# Editing a nanobody against a Blastocystis SKP1 protein

A lone histidine, its ring able to give or accept hydrogen bonds, sits in a mostly helical site on the SKP1 component POZ domain-containing protein of Blastocystis hominis. The binder is a nanobody, and both chains are numbered sequentially.

Target: MQPQEGVETIKIISSDNKEFVVEKKIAFMSELIKHLYDVSPETSREIVVPDVSGDILGRVILFCSHHCDNPMPEIEKPLKSNKMEENVDKWDADFIDLEDSVLYQIVTASNYLMIQSLLDLAYP

Starting nanobody: EVQLQASGGGLVQPGGSLRLSCAASGIISDRVLMSWYRQAPGKQREVVATILDEDYEAYQDSVEGRFTISRDMAKNTVYLQMNSLKPEDTAVYFCNAMLFDDRFREYWGQGTQVTVSS

In silico complex, binder last:
């Protein structure tokens, strides 16, 4: 962890002990992390996420990093097409072009971390 | 309709204890983040403690070790046990529910006054 002036980071730790040091604005895509930080900034600089492997957590953080400054557009439901690239931006469509088992784990992680946009994308 | 009713406030001497209760009704969400906030005169409302599914609790540094948040699922009630009270704990206390299934919409209870008088 290497804090610098104007750049505050949060360490997010997966259930298999993979560590991710991310900027606060990226971590705050998770309403859970944002809320815990608001409760106790001093003790919330390291947050353990149970039941989320490092592989899945890394993908979630990638999504958050992509969208923290560029919010994902609201997705119309029900979907207009079974081709996801016709419903959302290409980056988002590529992001969830995954095997069902991995996608389910992203849904579970999004639910735990309270990341509504990722949940909307992954659980159509 | 979600409704939160907070109670248990009062006047207490420093070092004393109080237990706040927040009775919740109308919550049908599978996952709800329950919190206690407080607002002292002339200050912004601040979160004091939070609980998610009895397994996850967090506390503001100034109250950790003195306050305990808990949830009774059978009574659908959230508690804040406040021990070793200090004059700086004097505030109106509010309970809050954030419903995951309702796009994190927040519901607020009415406040209950806690006064710690030296």

All structures and binding outcomes here are computed rather than measured. Each variant is compared with the working design, the best so far.

## L33Y and E54D

These edits change CDR1's Leu33 and CDR2's Glu54, whose contacts are unknown because the starting design has no reliable pose. Is there any binding benefit?

Prediction: Yes, a benefit. Tyr33 rests against target Leu32 and Met114, while Asp54 makes no lasting contact. The ring plausibly suits this nonpolar patch, though neither edit is tested alone. Both enter the working design.

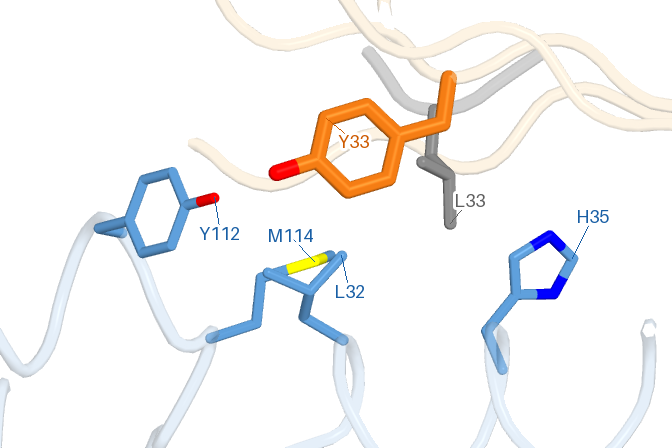
L33Y near target Leu32, His35, Tyr112 and Met114, with the old side chain gray, the new one orange and target residues blue. Only one of the repeated predictions is pictured each time, with dashes for its possible hydrogen bonds; the discussion ignores those that don't recur across predictions.

## S35T

The binder's Ser35, in CDR1, hydrogen-bonds to target His35. Does binding go up, down or stay flat with threonine?

Prediction: Sharply down. No dependable pose emerges. Threonine keeps the hydroxyl, so its extra methyl may crowd a tight spot.

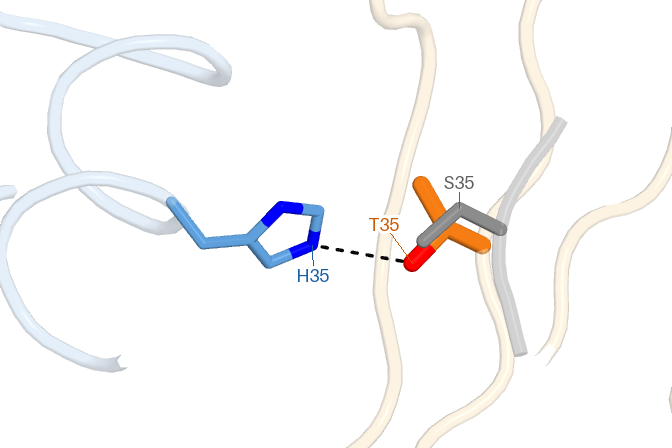
S35T beside target His35.

## S35R

Arginine now replaces the same serine, the partner of target His35. Is this a stronger binder or a weaker one?

Prediction: A much weaker one. The complex is again uncertain, and a long, charged side chain probably cannot fit where serine does.

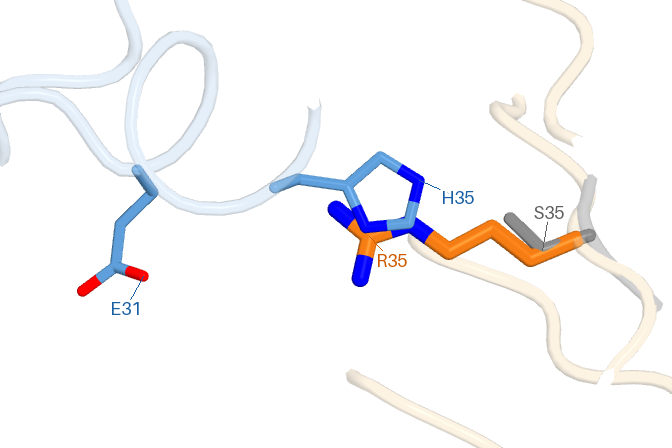
S35R laid onto the working design's pose, near target Glu31 and His35.

## Y33K and Y59F

The binder's Tyr33 lies against target Leu32 and Met114, and CDR2's Tyr59 grazes target Val39 and Ser40. How well does it bind after these edits?

Prediction: Probably far less well, with no trustworthy pose. Lysine brings charge to a nonpolar patch and phenylalanine removes a hydroxyl; either could be responsible.

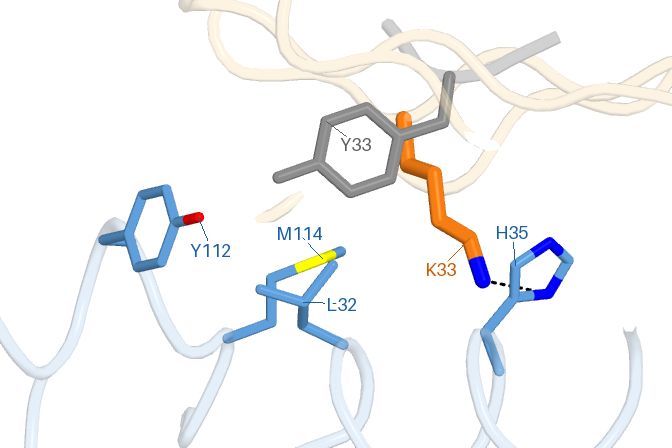
Y33K near target Leu32, His35, Tyr112 and Met114.

## Y59D

Only the binder's Tyr59 changes, at its light contact with target Val39 and Ser40. Does aspartate help?

Prediction: No, it is a major liability. The binder has no settled placement. So faint a contact hardly explains this, though tyrosine may support the nanobody's own structure.

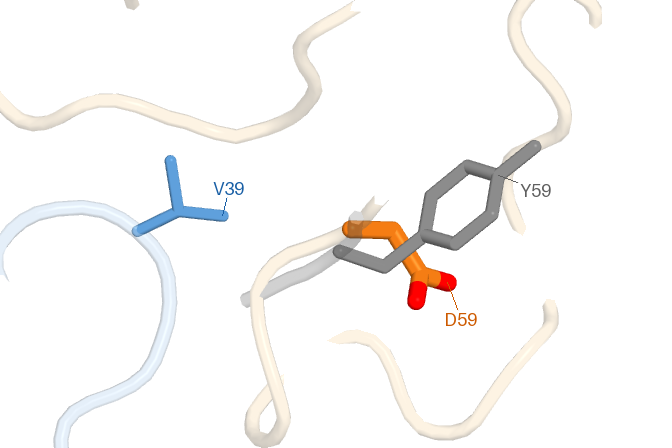
Y59D laid onto the working design's pose, near target Val39.

## T50D

CDR2's Thr50 hydrogen-bonds to target His35 and presses against both it and Val39. Is binding up, down or flat with aspartate?

Prediction: Far down. No convincing complex forms. Burying a charge beside valine is likely costly, even if aspartate could bond to histidine.

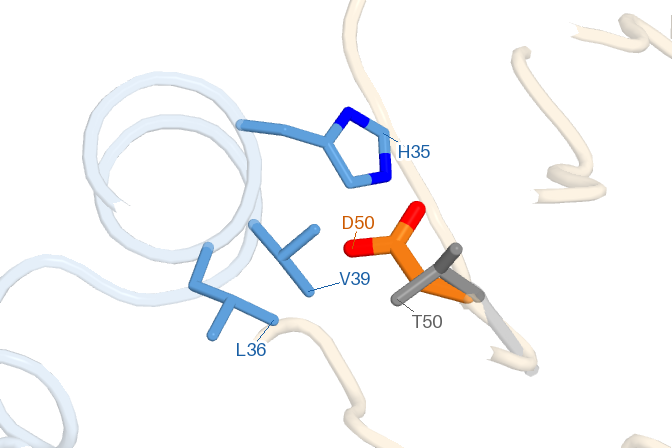
T50D laid onto the working design's pose, near target His35, Leu36 and Val39.

## Y56S

CDR2's Tyr56 just brushes target Leu36. Does serine make a stronger binder or a weaker one?

Prediction: Neither; it binds about equally. Ser56 has no stable contact, and binder Leu52 leaves target Leu32, suggesting that both contacts are dispensable. The working design keeps tyrosine.

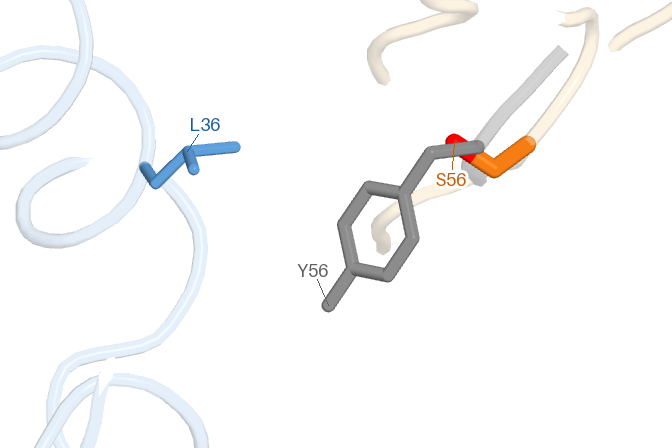
Y56S near target Leu36.

## F100R

CDR3's Phe100 nestles against target Asn111, Met114, Gln116 and Leu119. How well does the arginine variant bind?

Prediction: Probably far better. Arg100 lies against target Asn111 and hydrogen-bonds to it. The binder's Val32, Tyr33 and Phe104 gain contacts with target Met114, His35 and Asn111, respectively. Meanwhile, binder Arg31 loses its bonds to target Asn111 and the Tyr112 backbone, and Tyr33 leaves target Leu32.

Arginine's long stem and polar tip may suit this partly polar surface better than a ring. F100R joins the working design.

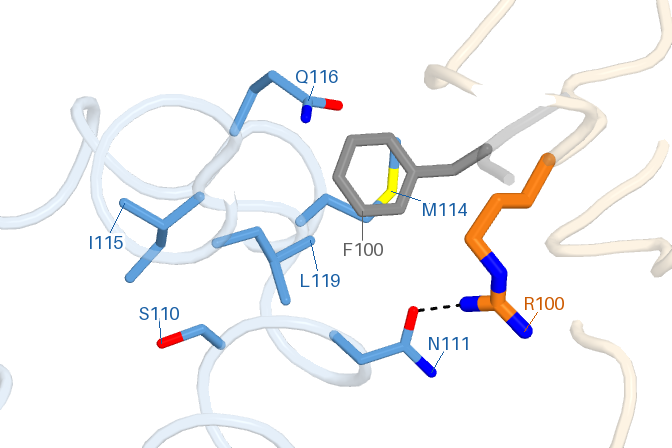
F100R near target Ser110, Asn111, Met114, Ile115, Gln116 and Leu119.

## E106D

CDR3's Glu106 has no persistent target contact. Is there any benefit from shortening it to aspartate?

Prediction: No benefit, no harm. Asp106 also stays clear and keeps the charge, which may explain the tie. Binder Arg100 adds a hydrogen bond to the target's Asn111 backbone, but the edit is not kept.

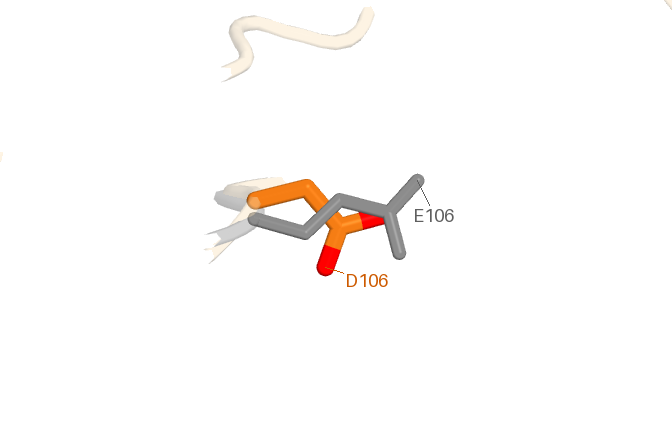
E106D, with no target residue close enough to draw.

## M98N

CDR3's Met98 leans on target Met114. Does asparagine send binding up, down or nowhere?

Prediction: Up. Asn98 only skims Met114, but binder Arg100 trades its earlier bond to target Asn111 for one from its own backbone, and also bonds to the target's Tyr112 backbone. Binder Tyr33 regains target Leu32, while binder Val32 and Thr50 lose target Met114 and Val39, respectively.

The smaller, polar residue may let CDR3 settle more favorably. The working design takes M98N.

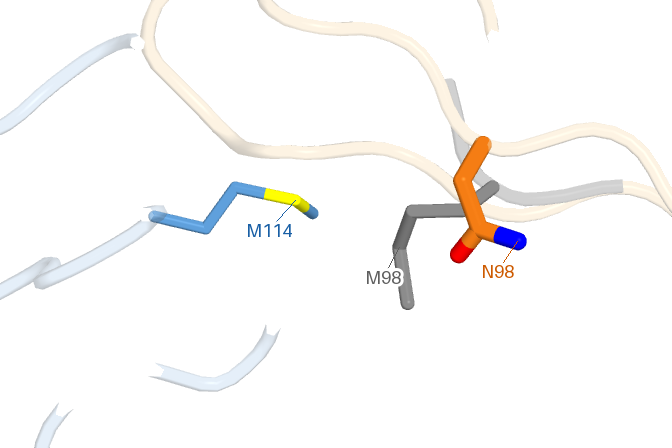
M98N beside target Met114.

## D53A

CDR2's Asp53 makes no consistent contact with the target. Is the alanine variant stronger or weaker?

Prediction: Weaker. Ala53 is also out of contact. Binder Thr50 and Arg103 gain packing, but Tyr33 leaves target Leu32, and the backbones of binder Arg100 and Asp102 lose their bonds to target Asn111 and Gln116. Asp53 may help shape the loops.

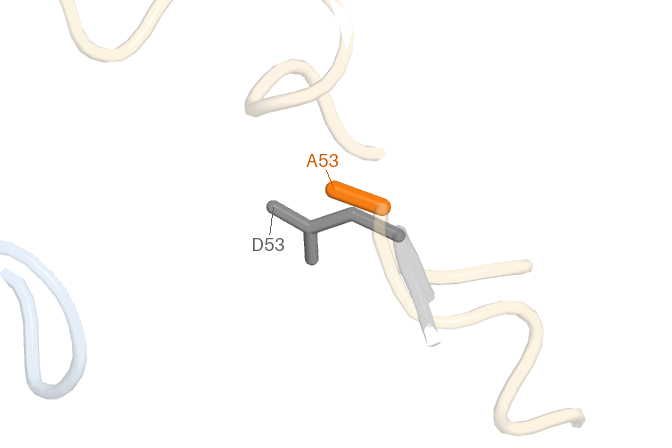
D53A, with no target residue close enough to draw.

## V32Q

CDR1's Val32 now has no regular target contact. How well does the binder do with glutamine there?

Prediction: Probably less well. Gln32 finds no partner, and the same two CDR3 backbone bonds disappear. Binder Phe104 leaves target Asn111, though Arg103 gains packing on target Gln116. The effect seems indirect, perhaps through loop positioning.

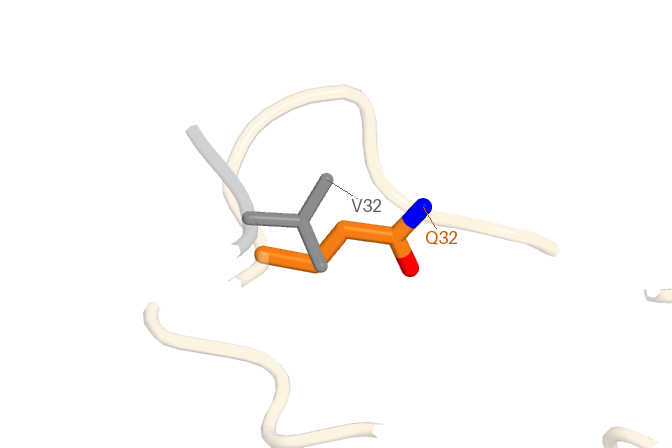
V32Q, with no target residue close enough to draw.

## S35L and R100Y

Binder Ser35 bonds to target His35, while binder Arg100 bonds to target Asn111 and the Tyr112 backbone and lies against Tyr112. Do leucine and tyrosine bring any benefit?

Prediction: None; the pair is a severe liability, leaving no credible pose. Leucine fits the pattern of larger residues faring badly at binder position 35, so tyrosine's share is unknown.

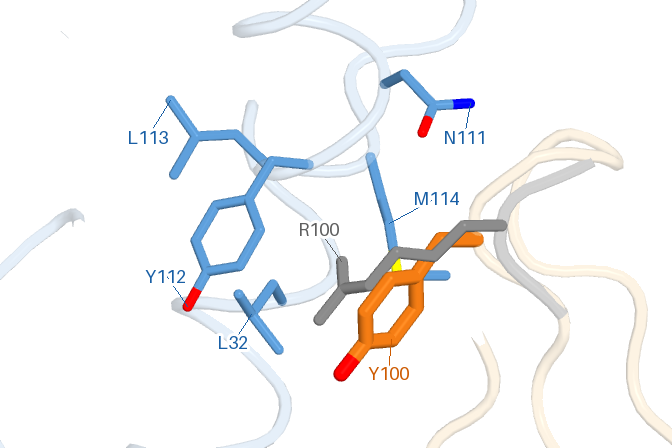
R100Y laid onto the working design's pose, near target Leu32, Asn111, Tyr112, Leu113 and Met114.

## N98P and F104P

In CDR3, Asn98 skims target Met114, and Phe104 covers target Asn111, Met114, Gln116 and Leu119. Is binding up, down or flat with two prolines?

Prediction: Steeply down. Pro98 meets Met114, but Pro104 holds no contact and binder Arg100 loses its hold on target Asn111 and Tyr112. New contacts from binder Val32, Tyr33 and Asp54 do not compensate. Ring loss and a constrained backbone could both contribute.

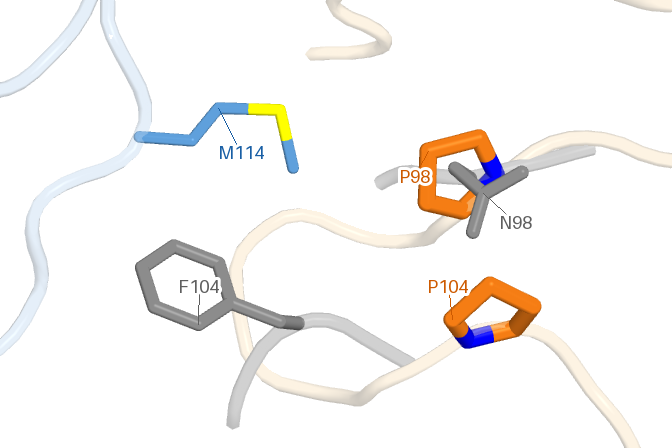
F104P and N98P near target Met114, with the old binder laid onto the new pose.

## V32M and D102G

Binder Val32 lacks a steady partner, and CDR3's Asp102 bonds through its backbone to target Gln116. Is this variant stronger or weaker?

Prediction: Neither; it is roughly equivalent. Met32 stays out of contact, Gly102's backbone bonds to target Asn111 instead, and binder Arg100 adds packing on target Met114. One backbone bond may substitute for another. Neither edit is kept.

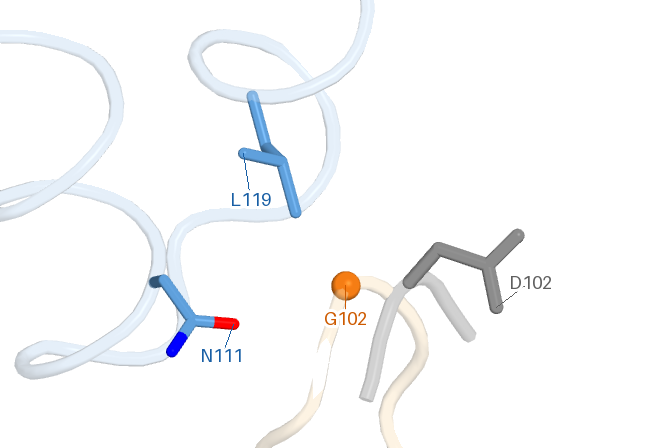
D102G near target Asn111 and Leu119.

## R100L and R103L

Binder Arg100 engages target Asn111 and Tyr112, while CDR3's Arg103 only grazes target Gln116. How well does it bind with two leucines?

Prediction: Probably much less well. Leu100 rests on target Asn111 and Met114 without hydrogen bonds, Leu103 still grazes Gln116, and binder Phe104 leaves Asn111. Lost bonds at position 100 are a plausible cause, though the edits are not separated.

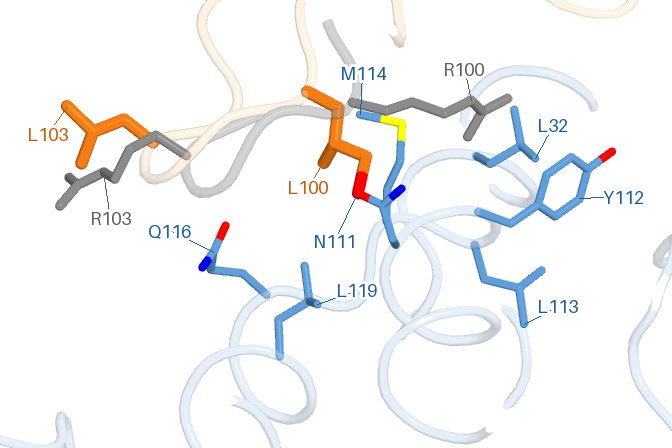
R100L and R103L near target Leu32, Asn111, Tyr112, Leu113, Met114, Gln116 and Leu119.

## What this target wants

The best design carries L33Y, E54D, M98N and F100R. It has a confident modelled interface and is predicted to bind far better than the start.

Final nanobody: EVQLQASGGGLVQPGGSLRLSCAASGIISDRVYMSWYRQAPGKQREVVATILDDDYEAYQDSVEGRFTISRDMAKNTVYLQMNSLKPEDTAVYFCNANLRDDRFREYWGQGTQVTVSS

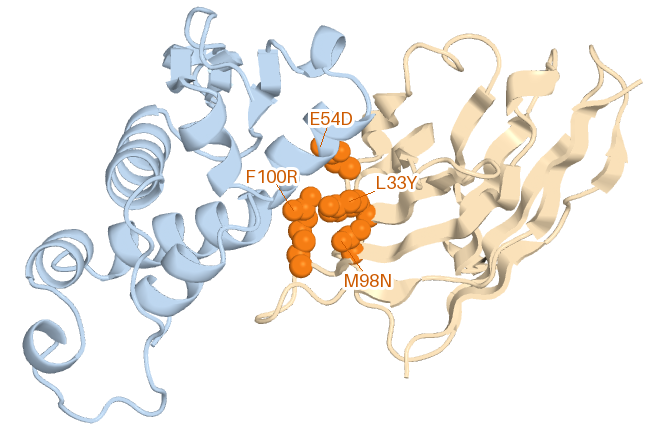
The final complex, with the target pale blue, the binder pale orange and side chains that differ from the start as orange spheres.

Around target His35, the predictions favor small hydroxyl-bearing partners, binder Ser35 and Thr50, with Tyr33's ring spanning target Leu32, His35 and Met114. Nearby, binder Val47 meets target Asp38 and Val39, binder Ala58 meets Val39, and binder Asp61 bonds to target Ser40.

Around target Asn111 and Tyr112, they favor hydrogen bonding from binder Arg100, with Arg31 also bonding to Asn111 and asparagine preferred over methionine at binder position 98. Binder Phe104 supplies a broad ring over target Asn111, Met114, Gln116 and Leu119, and the backbone of binder position 102 adds a hydrogen bond.

In the binder, the predictions argue against extra bulk at 35, aspartate at 50 or 59, and the paired CDR3 prolines or leucines. They also favor keeping Asp53 and avoiding glutamine at 32, although neither position steadily touches the target.